# Side-chain swaps in a nanobody against a Eubacteriales response regulator

The target was a Eubacteriales response regulator containing a CheY-like receiver domain and a GGDEF domain.

Target sequence, possibly a single domain of the protein: MSHYLDKLKAGGVDVSGTMDRFMNNEDLYKRILKKFLADTSFSDAAKAKEEGRDEDAQMYIHTLKGVSANLGLTPIFTITDEMMQHFRSDNLEAAYGLFDPLKETYDKFIKLINEI

Starting nanobody sequence, numbered sequentially like the target: EVQLVESGGGLVQPGGSLRLSCAASGFTSDSGGSIGWVRRAPGKGEELVAYMIPSVRLTDYADSVKGRFTISADISKNTAYLQMNSLRVEDTAVYYCAKRDPGESWGFAHWGQGTLVTVSS

This is the structural model for those sequences.
Amino acid sequence: MSHYLDKLKAGGVDVSGTMDRFMNNEDLYKRILKKFLADTSFSDAAKAKEEGRDEDAQMYIHTLKGVSANLGLTPIFTITDEMMQHFRSDNLEAAYGLFDPLKETYDKFIKLINEI
Amino acid sequence: EVQLVESGGGLVQPGGSLRLSCAASGFTSDSGGSIGWVRRAPGKGEELVAYMIPSVRLTDYADSVKGRFTISADISKNTAYLQMNSLRVEDTAVYYCAKRDPGESWGFAHWGQGTLVTVSS
Repeated sequence: MSHYLDKLKAGGVDVSGTMDRFMNNEDLYKRILKKFLADTSFSDAAKAKEEGRDEDAQMYIHTLKGVSANLGLTPIFTITDEMMQHFRSDNLEAAYGLFDPLKETYDKFIKLINEI
Repeated sequence: EVQLVESGGGLVQPGGSLRLSCAASGFTSDSGGSIGWVRRAPGKGEELVAYMIPSVRLTDYADSVKGRFTISADISKNTAYLQMNSLRVEDTAVYYCAKRDPGESWGFAHWGQGTLVTVSS
């Protein structure tokens, strides 16, 4: 079990903050993290962006930001938080400019979560 | 500011059921926050028994209550629930609902005052 958390920490997860939040219930955290693999927030945001549904894209990015914060996926949280700042200042181009870095980071964590 | 008020506690016989409610100002499934039910039994520490991320409907439970307890939320009423079935004497505790905001801290930032559940014959 500690090796699993060590892998997450090496991948950028805020393990200590997350364990405080889950009151050191590692099994519960792992089960929730595995269920995140079925989350569609990123793919829904990408589809909304492609289809010109900008308000929907903003909503899905906000959802992904919140989920990443809850699960300690700090690199995803950081990018989505910056995207939300751009959305709130009506700078759609800047927000969407972060989509490629977000995808790269998201894909890394999906792979990491699958390996545990 | 978020305020949480629990209700629904009481005395129940083993095998019985109770539904706890947690009314919250500002509660929403779209906030990216999370909700937990935490219990403190006499002379024991705190136990996170149920956890939910409403925006993506992710839920899970401590092994001690899995299969017997269900967490849910009603966004239109700004209320979260804990349905407790097949109650046992060891479930006797003060139950707190706790909420985490996505933009503030990694821990639970808001706690209710608690509601007492006593399981006794």

Nothing was measured in the lab, and every structure and effect described here came from computational prediction.

1. The predicted outcome of swapping Ser31 to Phe in the binder's CDR1 was a loss of binding relative to the starting design, which remained the baseline. Neither side chain made a lasting contact with the target. Elsewhere, binder Tyr51 lost its hydrogen bond to target Asn70, so the bulky ring may have acted indirectly by shifting how the loops sat.

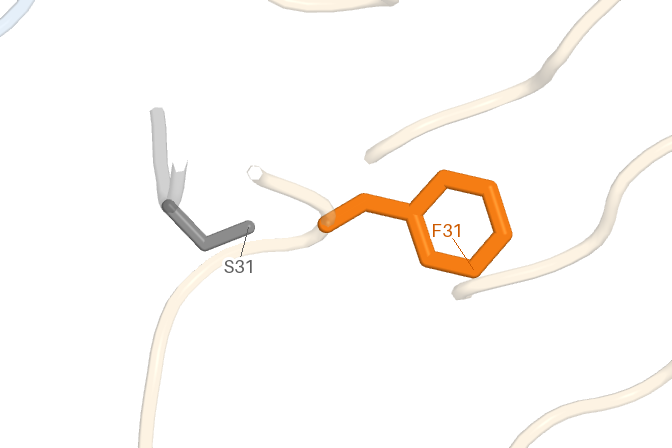
Ser31 to Phe, with the old binder laid onto the new pose, the old side chain gray and the new one orange; target residues, otherwise blue, are too distant to be drawn. Dashes in these pictures mark polar contacts in a single prediction; the description keeps to bonds found in a majority of the models.

2. For the Ser34 to Gln variant, the interface was predicted to bind far worse. The small CDR1 serine had formed a hydrogen bond with target Asn70, whereas the glutamine variant could not be placed on the target with confidence. Glutamine can also form hydrogen bonds, which suggests that its extra length was the problem.

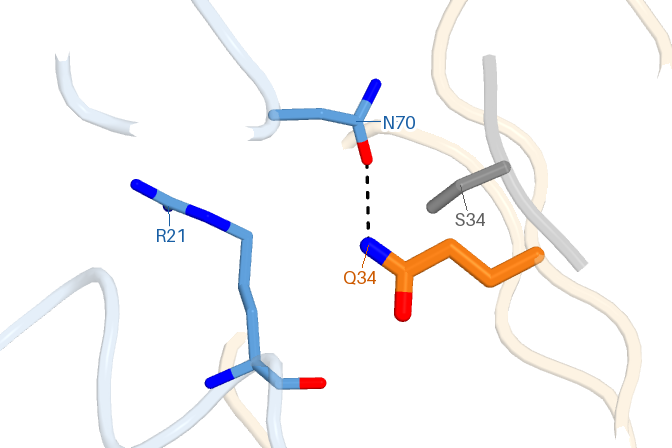
Ser34 to Gln, shown with target Arg21 and Asn70.

3. With Tyr51 to Asp in CDR2, binding was expected to be much poorer. The tyrosine had rested against target Phe22, Leu28 and Ile32 while hydrogen bonding to Asn70. No reliable bound arrangement emerged for the variant. A short carboxylate would probably leave that hydrophobic patch uncovered and be costly to bury beside it.

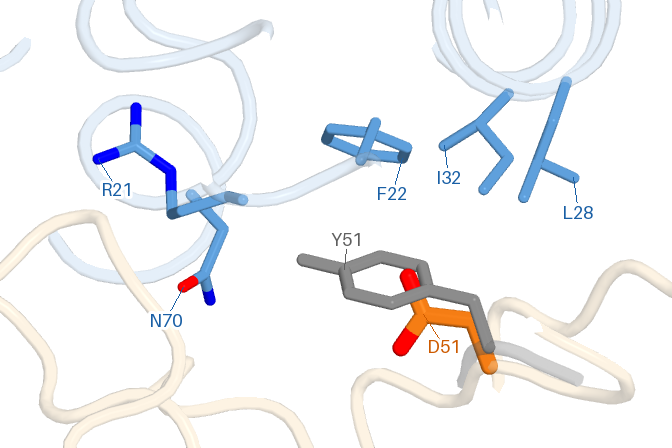
Tyr51 to Asp, with target Arg21, Phe22, Leu28, Ile32 and Asn70.

4. Introduced into CDR2, Ser55 to Val was a predicted improvement for binding. Serine had only grazed target Thr63 and Val67, while valine settled against Thr63. A small nonpolar side chain plausibly suited this helical surface, where threonine offers a methyl group, better than a hydroxyl did. The variant became the baseline.

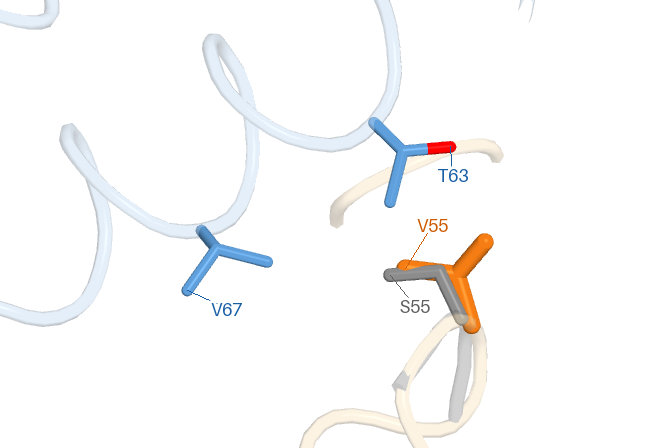
Ser55 to Val, beside target Thr63 and Val67.

5. The computed outcome of Gly107 to Phe in CDR3 was a loss of binding. Glycine had lain at the fringe of target Asp20 and Arg21, and the new ring merely brushed Arg21. Binder Tyr51 lost contact with target Leu28, which binder Asp60 picked up, and binder Leu58 parted from target Phe36. The added bulk seemed to disturb existing packing while contributing little, and the swap was dropped.

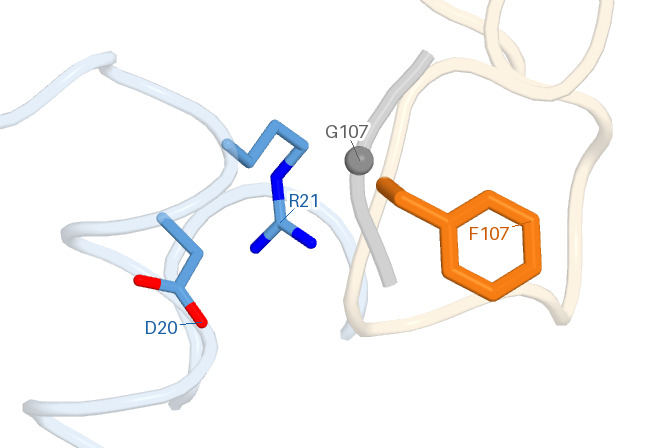
Gly107 to Phe, shown with target Asp20 and Arg21.

6. For the Arg100 to Gln variant, the modelled interface bound better. This CDR3 arginine had lain against target Arg21, bringing two positive charges together. Glutamine kept that contact without the charge, although it gave up a hydrogen bond to target Asn70. Relief of the repulsion probably outweighed the lost bond, and Gln100 joined Val55 in the baseline.

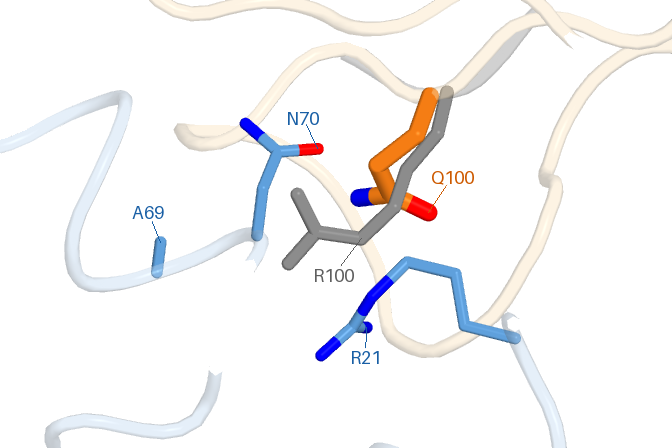
Arg100 to Gln, with target Arg21, Ala69 and Asn70.

7. When Gly107 to Phe was made on this new baseline, predicted binding was again poorer. Both residues only skimmed target Arg21, and the contacts did not explain the loss. The repeated result hinted that CDR3 needed the small size or backbone freedom of glycine here, and Gly107 stayed.

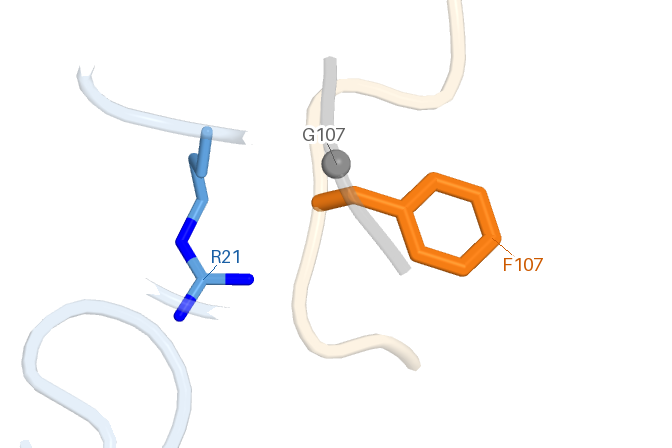
Gly107 to Phe, beside target Arg21.

8. Introduced into CDR2, Val56 to Asn was a setback for predicted binding. Valine had packed against target Val67, whereas asparagine made only glancing contact with target Asp39, Thr63 and Val67. Binder Pro102 also left target Gly66. Binder Ser34 gained a backbone hydrogen bond to target Asn70 and binder Asp60 reached target Leu28, but on this baseline those gains apparently did not offset the lost packing. The baseline was unchanged.

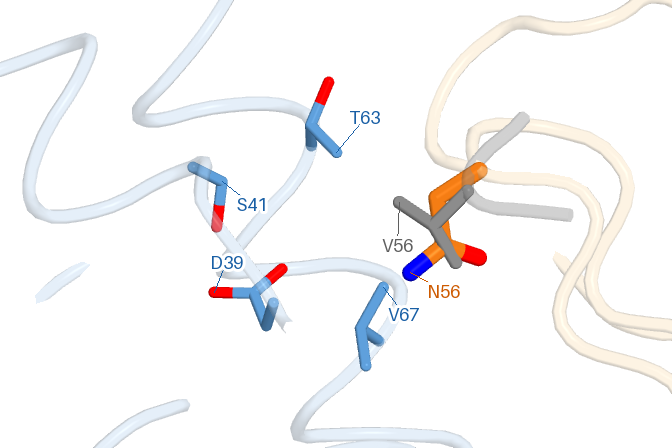
Val56 to Asn, with target Asp39, Ser41, Thr63 and Val67.

9. The outcome of Leu58 to Lys was a large predicted loss of binding. The CDR2 leucine had leaned on target Lys35 and Phe36, and the variant had no dependable placement on the target. The likely cause was a positive charge brought next to target Lys35, together with the loss of a branched hydrophobic side chain.

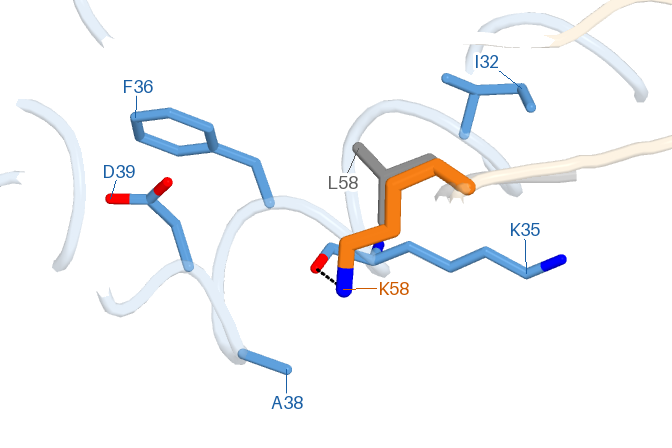
Leu58 to Lys, with target Ile32, Lys35, Phe36, Ala38 and Asp39.

10. For the Trp106 to Tyr variant, the interface was predicted to bind about the same. The CDR3 tryptophan had loosely bordered target Asp14, Gly17, Asp20, Arg21 and Ala69, while tyrosine lay against Gly17. Either aromatic ring appeared adequate for this lightly engaged position, and the baseline kept Trp106.

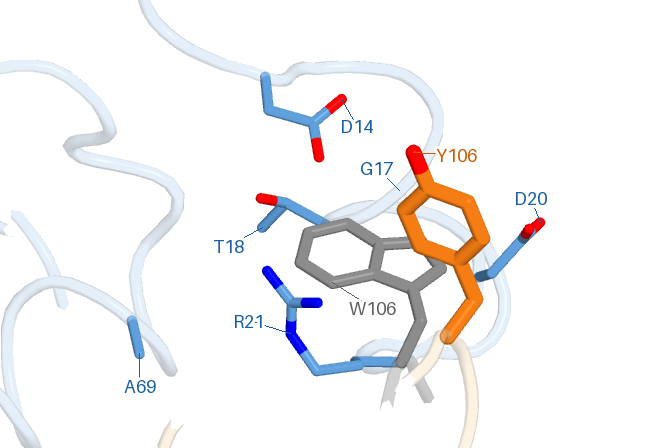
Trp106 to Tyr, with target Asp14, Gly17, Thr18, Asp20, Arg21 and Ala69.

11. With Tyr51 to Arg, binding was expected to be much poorer. Tyrosine had covered target Phe22, Leu28 and Ile32, and the arginine variant gave no trustworthy complex. Charges of both signs had now fared badly here, consistent with a site that needed a largely nonpolar partner. Nearby target Arg21 may also have repelled the arginine.

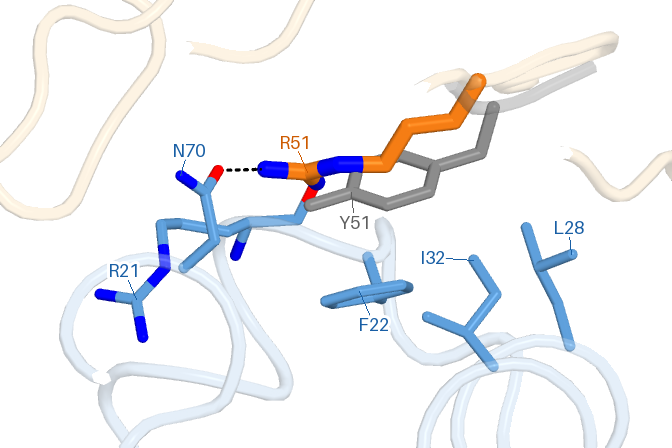
Tyr51 to Arg, with target Arg21, Phe22, Leu28, Ile32 and Asn70.

12. Introduced into CDR3, Gln100 to Trp was a computed improvement for binding. Glutamine had packed only against target Arg21, while tryptophan extended across Ala69 and Asn70 as well. Binder Gly33 gained a backbone hydrogen bond to target Asn70, and binder Tyr51 gained packing and a hydrogen bond with target Arg21, although binder Pro102 left target Gly66. The broad, neutral indole probably filled the space without restoring arginine's repulsion. Trp100 was carried forward.

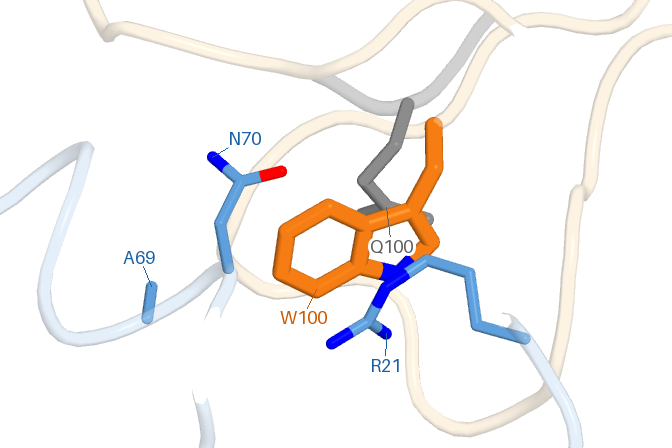
Gln100 to Trp, shown with target Arg21, Ala69 and Asn70.

13. The predicted outcome of Tyr51 to Met was a loss of binding. Tyrosine had hydrogen bonded to target Arg21 and Asn70 and packed against Arg21, Phe22, Leu28 and Ile32, of which methionine retained only Phe22. Binder Leu48 also lost target Leu28, and binder Phe108 lost target Arg21. The penalty was milder than with the charged replacements, but hydrophobicity alone apparently could not stand in for the ring and its hydroxyl.

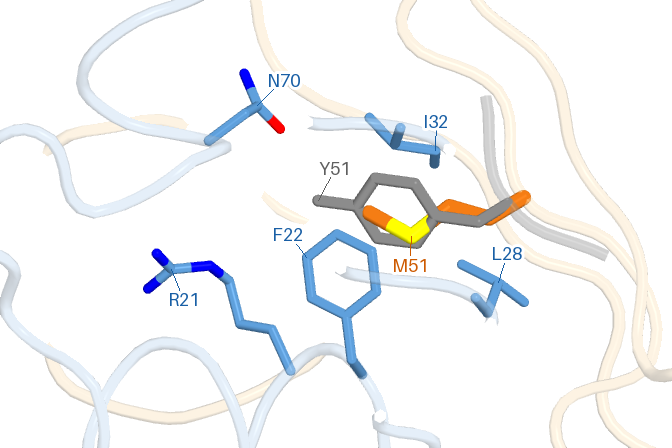
Tyr51 to Met, with target Arg21, Phe22, Leu28, Ile32 and Asn70.

14. For the Thr59 to His variant, the modelled interface bound better. Both CDR2 residues made the same backbone hydrogen bond to target Lys35, a kind of contact that can survive a change of side chain. The contacts therefore offered no explanation for the gain. His59 entered the baseline.

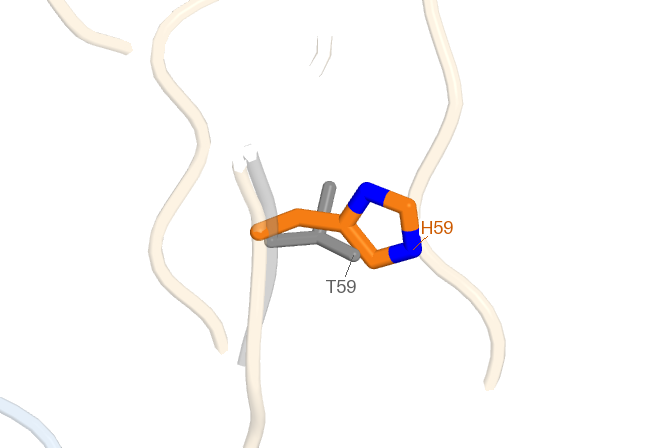
Thr59 to His, with no target residue near enough to be drawn.

15. When Ile53 to Asn was made in CDR2, predicted binding was far poorer. Isoleucine had fitted against target Val67 and Asn70, whereas asparagine scarcely reached Val67. Binder Tyr51 also lost its packing and hydrogen bond with target Arg21, and binder Trp100 lost target Ala69. The hydrophobic isoleucine seemed both to supply its own contacts and to help seat these aromatic residues, and it was retained.

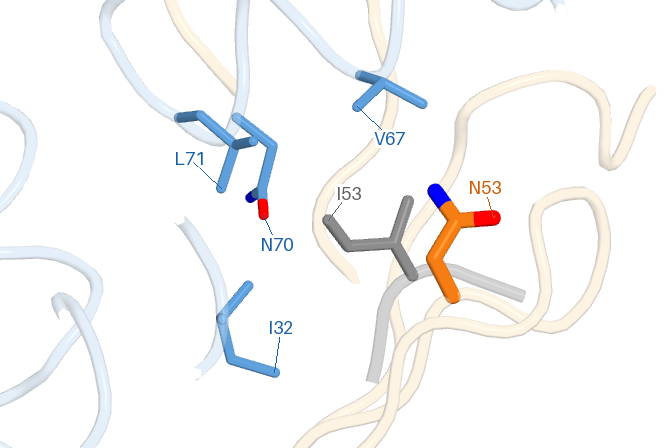
Ile53 to Asn, with target Ile32, Val67, Asn70 and Leu71.

16. Introduced together into CDR2, Pro54 to Leu and Val56 to Asn were a predicted improvement for binding. Position 54 had no persistent target contact before or after, and position 56 traded packing against target Val67 for a light touch on Thr63 and Val67. Nearby, binder Val55 gained target Gly66 and binder Leu58 gained target Ile32, so the loop may have resettled. Asn56 alone had been unfavorable on an earlier baseline, but Leu54 was never tried alone, so neither swap could take the credit. Both were carried forward.

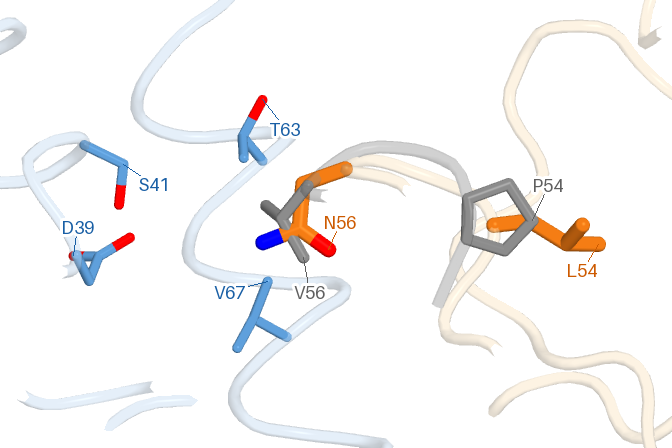
Pro54 to Leu and Val56 to Asn, with target Asp39, Ser41, Thr63 and Val67.

17. The outcome of Val55 to Ala was no real change in predicted binding. Alanine kept the contact with target Thr63 but not Gly66, and binder Leu58 lost target Ile32. In exchange, binder Asn56 hydrogen bonded to target Asp39, and binder Gly33 made a backbone hydrogen bond to target Asn70. These changes may have roughly cancelled, and Val55 stayed in the baseline.

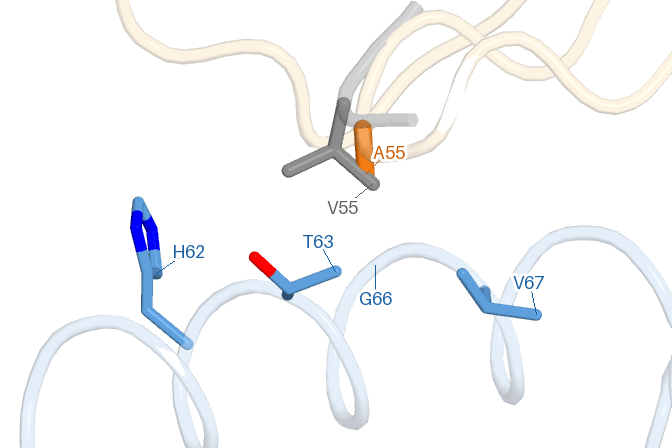
Val55 to Ala, with target His62, Thr63, Gly66 and Val67.

18. For the Phe108 to Trp variant, the interface was computed to bind much as before. Both CDR3 rings lay against target Arg21, and tryptophan added a hydrogen bond to that residue's backbone. Binder Leu58 meanwhile lost target Ile32, possibly offsetting the new bond. The swap was not kept.

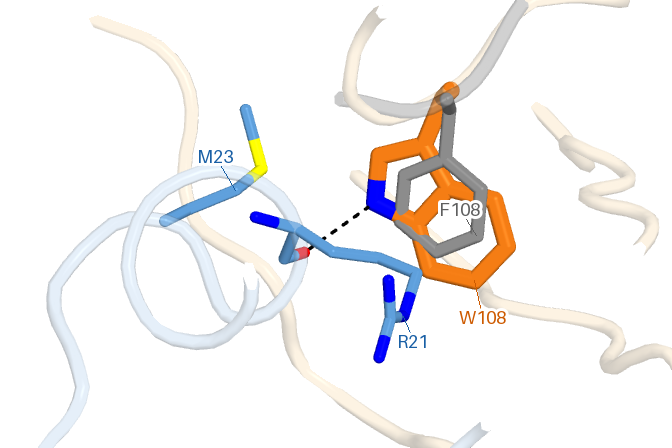
Phe108 to Trp, beside target Arg21 and Met23.

The best design overall was variant 16, which differed from the start by Pro54 to Leu, Ser55 to Val, Val56 to Asn, Thr59 to His and Arg100 to Trp. It was predicted to bind far better than the starting nanobody, and its interface was modelled with confidence.

Final nanobody sequence: EVQLVESGGGLVQPGGSLRLSCAASGFTSDSGGSIGWVRRAPGKGEELVAYMILVNRLHDYADSVKGRFTISADISKNTAYLQMNSLRVEDTAVYYCAKWDPGESWGFAHWGQGTLVTVSS

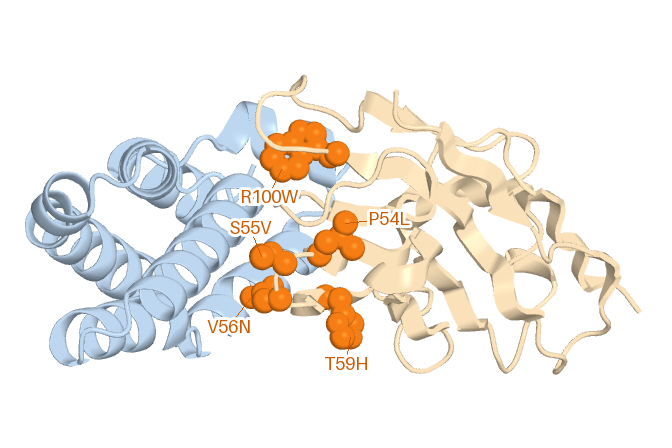
The whole final complex, with the target pale blue, the binder pale orange and the side chains that differ from the start as orange spheres.

Against this target, the predictions favored a binder with a largely hydrophobic CDR2 core. Binder Tyr51 covered target Phe22 and Ile32 with its ring and hydrogen bonded to target Arg21 and Asn70. Binder Ile53 supplied a branched nonpolar side chain against target Val67, Asn70 and Leu71, and binder Leu58 did the same against target Ile32 and Lys35. Beside this core, the preferred binder residues were a large neutral aromatic at 100, a small hydrogen-bonding serine at 34 and a small nonpolar residue, valine or alanine, at 55. His59 and the Leu54 and Asn56 pair were also favored, for less clear reasons, while positions 106 and 108 each tolerated another aromatic.

The modelled interface also included contacts that no swap tested. Binder Asp60 formed salt bridges with target Arg31 and Lys35, binder Asp63 paired with target Arg31, and the binder's framework residues Val38, Glu46, Leu48 and Trp111 gathered around target Met23.

The predictions argued against replacing binder Tyr51, especially with a charged residue, and against positive charge at binder positions 58 and 100, which faced target Lys35 and Arg21. They also disfavored a polar residue at 53, a longer side chain at 34, Asn56 as a lone swap, and bulky rings at 31 or 107, where there was little target surface to meet.